Side-chain substitutions in a minibinder against an FtsK gamma domain-containing protein

The target is an FtsK gamma domain-containing protein from Acinetobacter.

Target sequence: MDISEEDYQKAVAVVRKCLSGSVSNLQRKLYWGYGRAASAIDRMQDEFIVSPMSTSGRRDVYPEETHELWKELQAAKAQAVPEGFVLIKASDRDQEMLELIDQRDHMESQAEELKDKLQALYGVDFGEHSSCNFPFQNAIDYDDSDLVLVPKEPTEAMYIAGIDKRQSGGNTADVYKAMIEAQEQSHV

Starting binder: GLTEAERRAIIRQLKAQIQQARAEIQAMKDDPKSLSPKEAVDFFRGLSYFRRSTNRKIDALKEDMAQ

Here is the predicted structure of the unmutated complex.
Amino acid sequence: MDISEEDYQKAVAVVRKCLSGSVSNLQRKLYWGYGRAASAIDRMQDEFIVSPMSTSGRRDVYPEETHELWKELQAAKAQAVPEGFVLIKASDRDQEMLELIDQRDHMESQAEELKDKLQALYGVDFGEHSSCNFPFQNAIDYDDSDLVLVPKEPTEAMYIAGIDKRQSGGNTADVYKAMIEAQEQSHV
Amino acid sequence: GLTEAERRAIIRQLKAQIQQARAEIQAMKDDPKSLSPKEAVDFFRGLSYFRRSTNRKIDALKEDMAQ
Repeated sequence: MDISEEDYQKAVAVVRKCLSGSVSNLQRKLYWGYGRAASAIDRMQDEFIVSPMSTSGRRDVYPEETHELWKELQAAKAQAVPEGFVLIKASDRDQEMLELIDQRDHMESQAEELKDKLQALYGVDFGEHSSCNFPFQNAIDYDDSDLVLVPKEPTEAMYIAGIDKRQSGGNTADVYKAMIEAQEQSHV
Repeated sequence: GLTEAERRAIIRQLKAQIQQARAEIQAMKDDPKSLSPKEAVDFFRGLSYFRRSTNRKIDALKEDMAQ
């Protein structure tokens, strides 16, 4: 079913405003027949604006960031397509990556809600949600190889690694690095 | 780079870890009095570490897929 871009954007605006992926709602708001409304919703599912229909018949509306990431991935794939080839609809790989990011974003929202509840309950400040989390697709990966979470007390593995390095002639810095490396491997 | 099988395995592992974290958060949201203030701070510190680790892995996956 072909839908004009103008009509499609009207449908997207309704879905975003109402937070509803319901075909019936789209029909009511735009005075559309079922076929046009269903076609718009199907395209929104393909573009990661709405979720697939659940077993309960409900669709969630994805955050706008999910759709923007999908657009970035499609643009990157289009640039990589050799001349004389045709694009095939996104692979399961691309969808799995988008679902992973969606799960992470929902976890952040749930954590923020939990934080708010506990702050209200106990009257304490657990810290702000970092602004670096809002544009997850644009977040710089802090490869902070100099910072590692370690226990306040060394584990047995850390002690053994430190002793082994000292016995092999390591200086104090070498011993420290060996202990840190042992902790990182035990966390993996 | 990663093979397709390796990439899919990493994505599945991360999804499972995130889903487990989400379930833990939801249980706490359903009964917030079950956590003392100290337990809540400790949980958010652990979650902050997990979030940083997960975001680094997601970014590495994005870079691998772009190649």

All structures and binding outcomes described here are computed predictions, not measurements.

1. The first round applies K29W+I58K to the starting binder. Its K29 lies against target Q110, E113 and L114, forming a salt bridge with E113, while its I58 meets target M97, L100 and R104. The predicted consequence is greatly weakened binding. No reliable pose emerges. A charge in the largely nonpolar pocket at 58 is a plausible cause, though the tryptophan may contribute. The start remains the parent sequence, the best design so far.

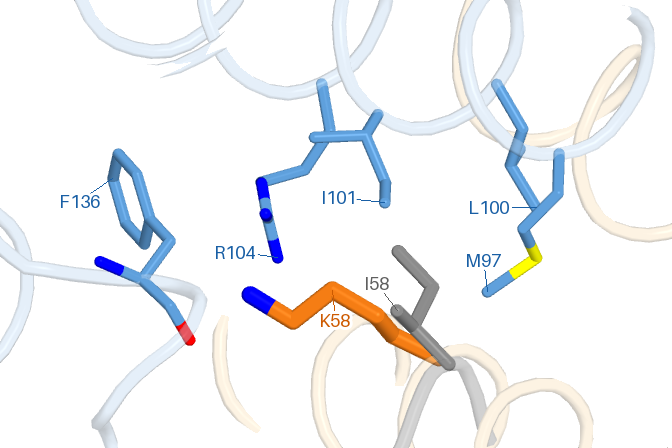
I58K overlaid on the parent pose near target M97, L100 and R104, with the old side chain gray, the new one orange and target residues blue. These views use one predicted model apiece and draw its polar contacts as dashes; a bond that most other predictions lack is treated as absent in the text.

2. I58S alone replaces the same second-helix isoleucine beside target M97, L100 and R104. The bottom line is much poorer predicted binding. Again the binder cannot be placed with confidence. Serine is small and uncharged, so losing the isoleucine's hydrophobic bulk appears sufficient to upset the interface.

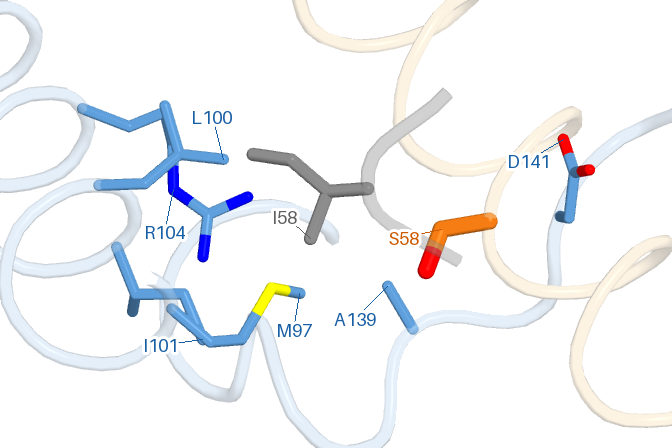
I58S overlaid on the parent pose near target M97, L100 and R104.

3. K29L+V41I changes the first-helix lysine paired with target E113 and a second-helix valine resting on target F126. As far as modelled binding goes, the pair is beneficial, and it enters the parent sequence. L29 lies along target E113, L114 and K117, while I41 only grazes F126. Nonpolar packing may serve position 29 better than a salt bridge, but neither substitution is tested alone.

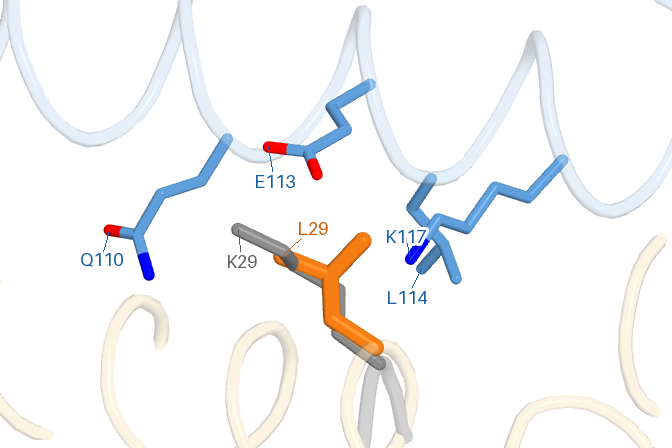
K29L beside target E113, L114 and K117, with the old binder overlaid on the new pose.

4. A21L+I25L+Q26F alters the first helix, where A21 scarcely reaches target M107, I25 contacts target Q110, A111 and L114, and Q26 hydrogen-bonds to Q110. With these substitutions present, the binder's hold is expected to stay about the same. L21 now meets M107, L25 keeps the same partners, and F26 loses the hydrogen bond. Gains and losses may cancel, and the parent sequence stands.

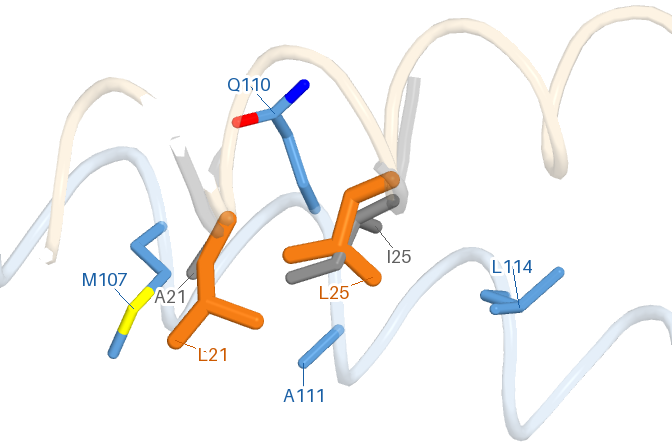
I25L and A21L near target M107, Q110, A111 and L114, shown in the new pose.

5. R8W+F44L replaces an arginine touching target I88 and a second-helix phenylalanine set among target L114, K115, L118, F126 and F136. The pair leaves predicted affinity roughly as it is and is not kept. In a shifted pose, W8 spreads over target I88, D92, R93 and E96, and L44 retains all the phenylalanine's partners except F136. This suggests that position 44 does not need an aromatic ring.

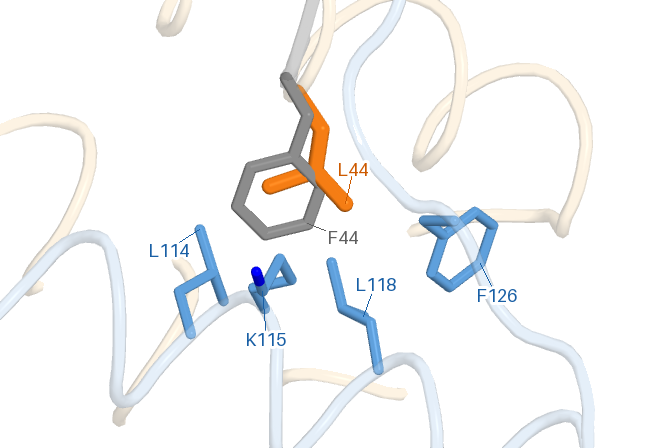
F44L among target L114, K115, L118 and F126, shown in the new pose.

6. R8H+K15Y+R22Q replaces three basic residues of the first helix. R8 touches target I88, K15 pairs with target E99, and R22 hydrogen-bonds to target Q103 and Q110 while lying across H106 and M107. The binder bearing these changes is predicted to stick less well than the parent sequence. The pose moves, H8 hydrogen-bonds to target E96 and Y15 to Q103, and Q22 still bonds to Q103 and Q110 but leaves H106. The salt bridges from binder K15 and R12 disappear, so reduced charge complementarity with this acidic stretch is a likely cost.

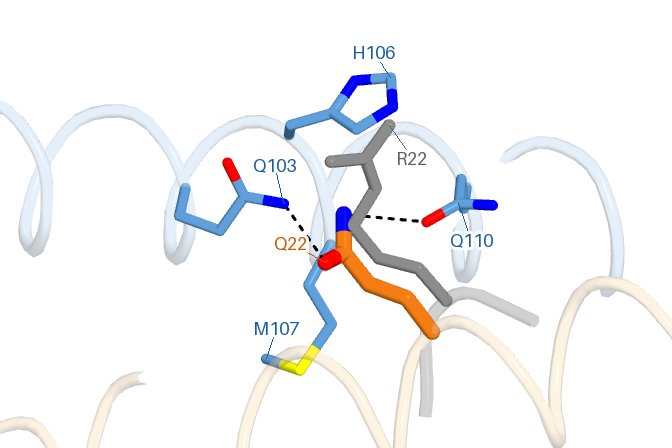
R22Q beside target Q103, H106, M107 and Q110.

7. I18W+R22H+F50Y changes three residues that converge on target M107. I18 also touches target Q103 and R104, and R22 bonds to Q103 and Q110. The computed consequence is far weaker binding. Without a dependable pose, the cause is uncertain. Crowding by tryptophan, loss of the arginine's reach and a hydroxyl near the methionine could each contribute.

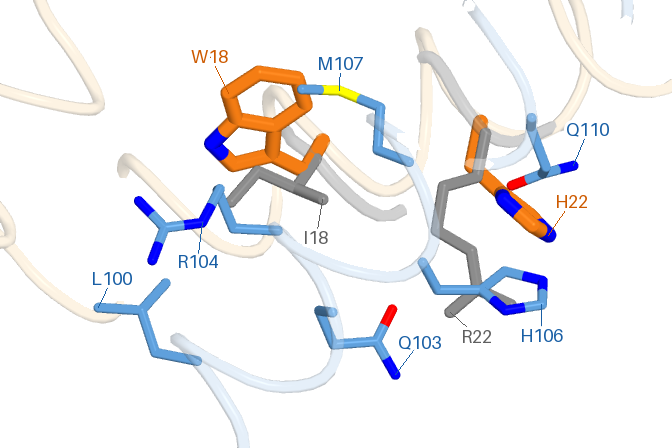
I18W and R22H overlaid on the parent pose near target Q103, R104, M107 and Q110.

8. I25L+L29E replaces the isoleucine against target Q110, A111 and L114 and the leucine against target E113, L114 and K117. The bottom line is poorer modelled binding. L25 preserves its contacts, whereas E29 gains a salt bridge to K117 but gives up the packing and sits near the like-charged E113. Since I25L was part of a neutral set in round 4, the glutamate is the likelier cause.

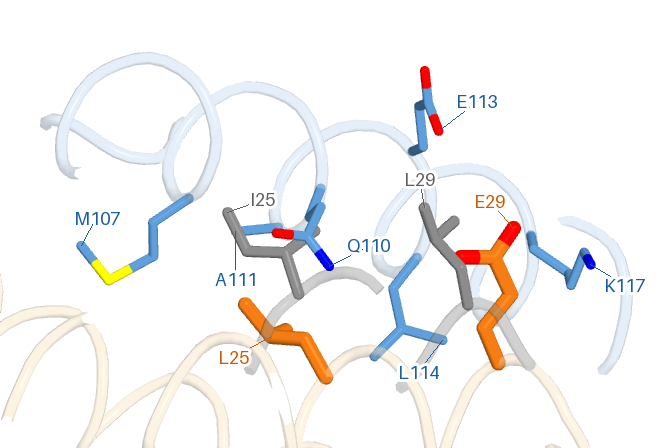
I25L and L29E beside target Q110, A111, E113, L114 and K117.

9. F44M alone replaces the ring lodged among target L114, K115, L118, F126 and F136. For predicted binding, the substitution is beneficial, and it is carried forward. M44 keeps all those partners but F136. As the pose shifts, binder A40 reaches target L118, binder L47 reaches target A111, and binder R7 pairs with target D94. A flexible hydrophobic chain may let the helix settle more comfortably. However, the leucine variant of round 5 packs similarly without a gain, so contacts do not fully explain the result.

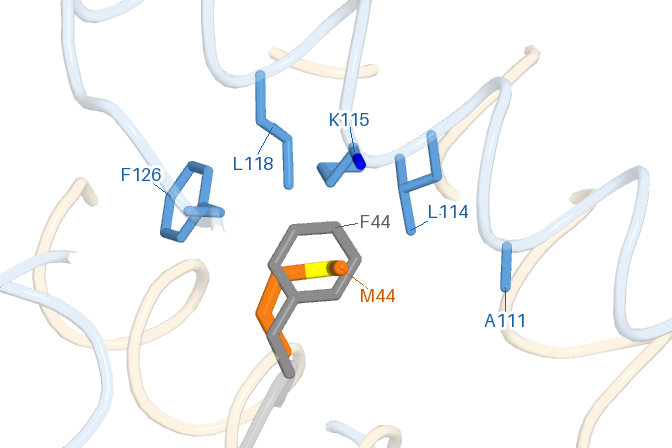
F44M among target A111, L114, K115, L118 and F126, shown in the new pose.

10. I18Y+Y49D+R51S involves both helices. I18 touches target Q103, R104 and M107, Y49 has no stable partner, and R51 forms salt bridges with target E108 and E112. With all three substitutions present, the binder's grip is expected to hold about steady, and none is kept. The pose adjusts, Y18 adds target L100, D49 brushes target I140, and S51 meets target F134. New packing may offset the lost salt bridges, and position 18 can apparently house a ring.

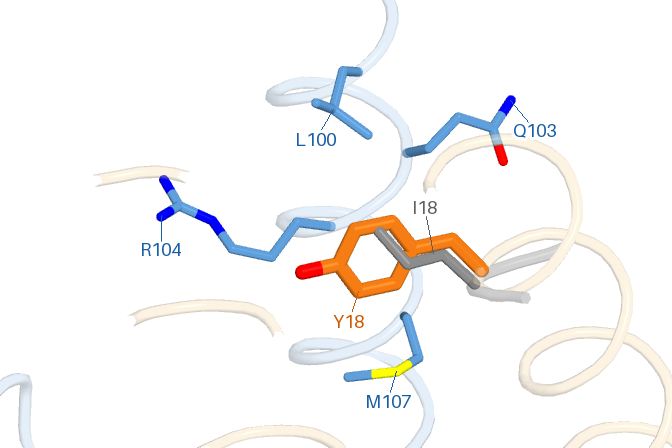
I18Y beside target L100, Q103, R104 and M107, shown in the new pose.

11. A21V enlarges the alanine at the edge of target M107. It leaves computed affinity essentially unchanged, and the parent sequence stands. V21 contacts M107 in a shifted pose, while binder L29 loses touch with target Q110. As in round 4, extra bulk here seems to offer little.

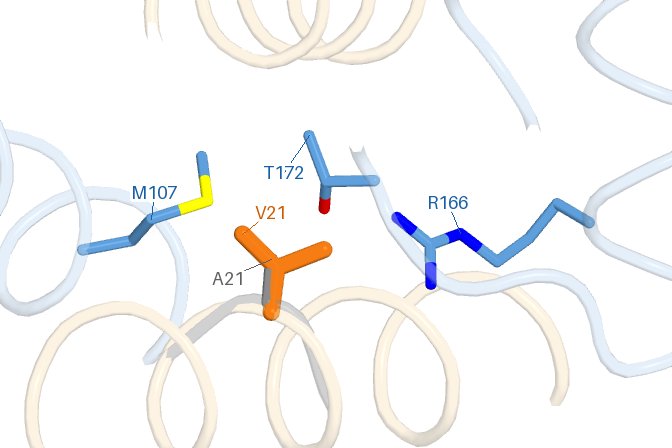
A21V with target M107, R166 and T172, shown in the new pose.

12. P32Y+M44E changes a loop proline that skims target L121 and Y122, and the methionine among target L114, K115, L118 and F126. The binder bearing both is predicted to stick far worse than the parent sequence. No trustworthy pose results. Burying a carboxylate among leucines and a phenylalanine is probably costly, although removing the proline could also disturb the loop.

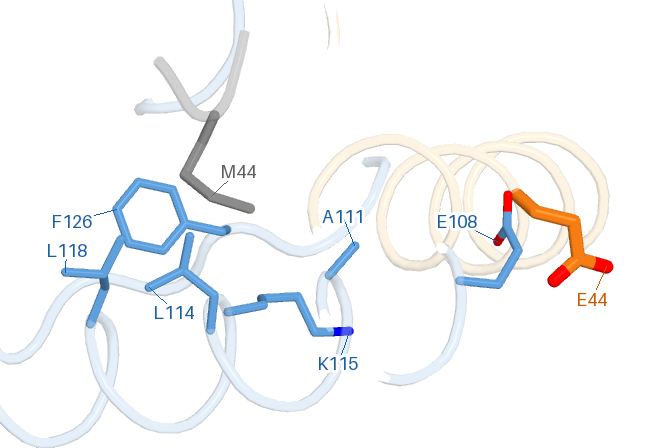
M44E overlaid on the parent pose near target L114, K115, L118 and F126.

13. L2V+L47Y+R51S replaces a leucine with no lasting contact, a leucine against target A111, and the arginine paired with target E108 and E112. The predicted consequence is preserved binding, and the set is not adopted. In an altered pose, V2 remains free, Y47 reaches target M107, A111, P135 and F136, and S51 touches P135. The salt bridges at 51 again look dispensable, at least when other contacts form.

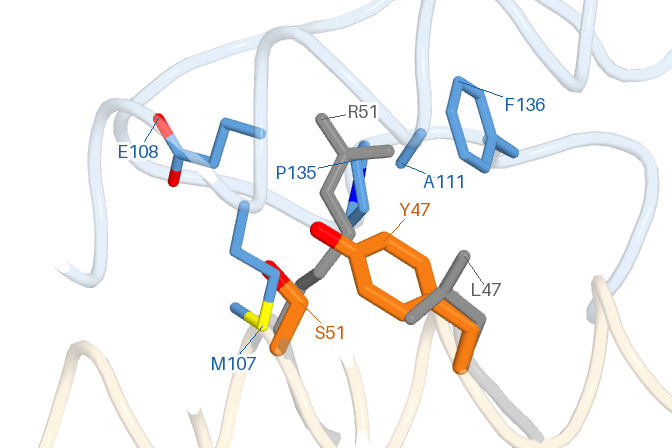
L47Y and R51S near target M107, E108, A111, P135 and F136, shown in the new pose.

14. Q13L+R22N changes a glutamine without a regular partner and the arginine hydrogen-bonded to target Q103 and Q110. The bottom line is poorer predicted binding. The pose shifts and L13 finds target F48, while N22 retains target H106 and M107 but loses the hydrogen bonds. Asparagine is probably too short to span this site. Every replacement of R22 accompanies a decline, though always alongside other substitutions.

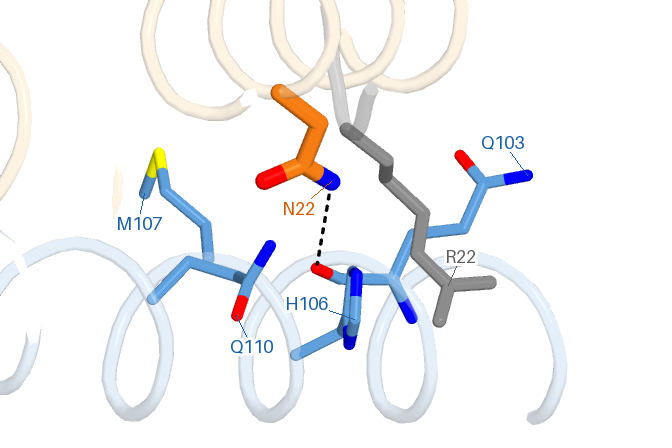
R22N beside target Q103, H106, M107 and Q110.

15. R7Q+M28I+P37L replaces the arginine paired with target D94, a methionine on target L114 and a proline on target Y122. As far as modelled binding goes, the set is beneficial, and it is kept. The pose shifts, Q7 hydrogen-bonds to target R93, and binder E4, R8 and M65 also gather against that residue. I28 and L37 keep their predecessors' partners. A neutral side chain may suit the neighborhood of R93, or the aliphatic replacements may fit better, but their effects cannot be separated.

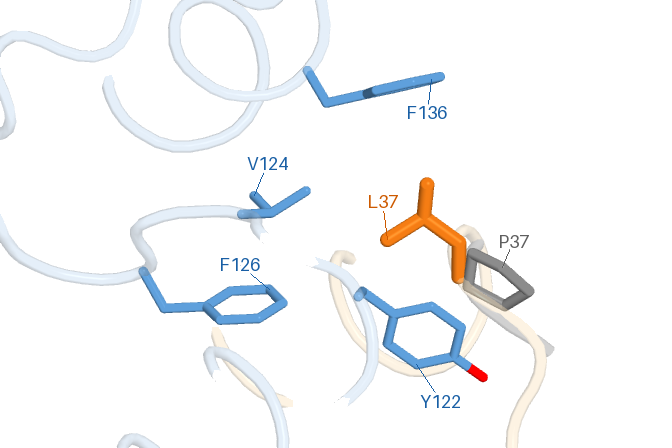
P37L near target Y122, V124 and F126, shown in the new pose.

The best design overall carries R7Q+M28I+K29L+P37L+V41I+F44M. It has a confidently modelled interface and is predicted to bind far better than the start.

Final binder: GLTEAEQRAIIRQLKAQIQQARAEIQAILDDPKSLSLKEAIDFMRGLSYFRRSTNRKIDALKEDMAQ

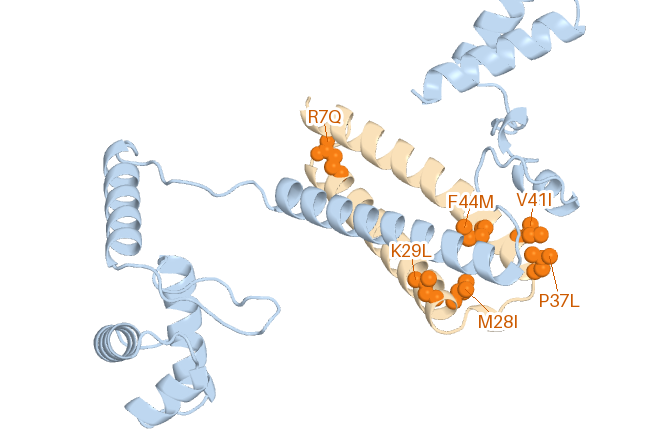
The final complex, with the target pale blue, the binder pale orange and side chains that differ from the start as orange spheres.

The predictions favor a hydrophobic binder face running along target M97, L100, M107, L114 and L118 and on to Y122 and F126. The clearest preferences, each from a single substitution, are isoleucine over serine at binder position 58 and methionine over phenylalanine at 44. Binder I11, L14, I18, I25 and F50 extend that face, and aliphatic residues at 28, 29 and 37 are favored as parts of combined changes.

Along the polar edge, the predictions favor keeping binder R22 against target Q103 and Q110, and basic residues at 8, 12 and 15 opposite target E96 and E99. Binder positions 21 and 51 appear more permissive. The changes to avoid are small polar or charged residues at 58 and, on the evidence of combined substitutions, glutamate at 29 or 44 and shorter side chains at 22.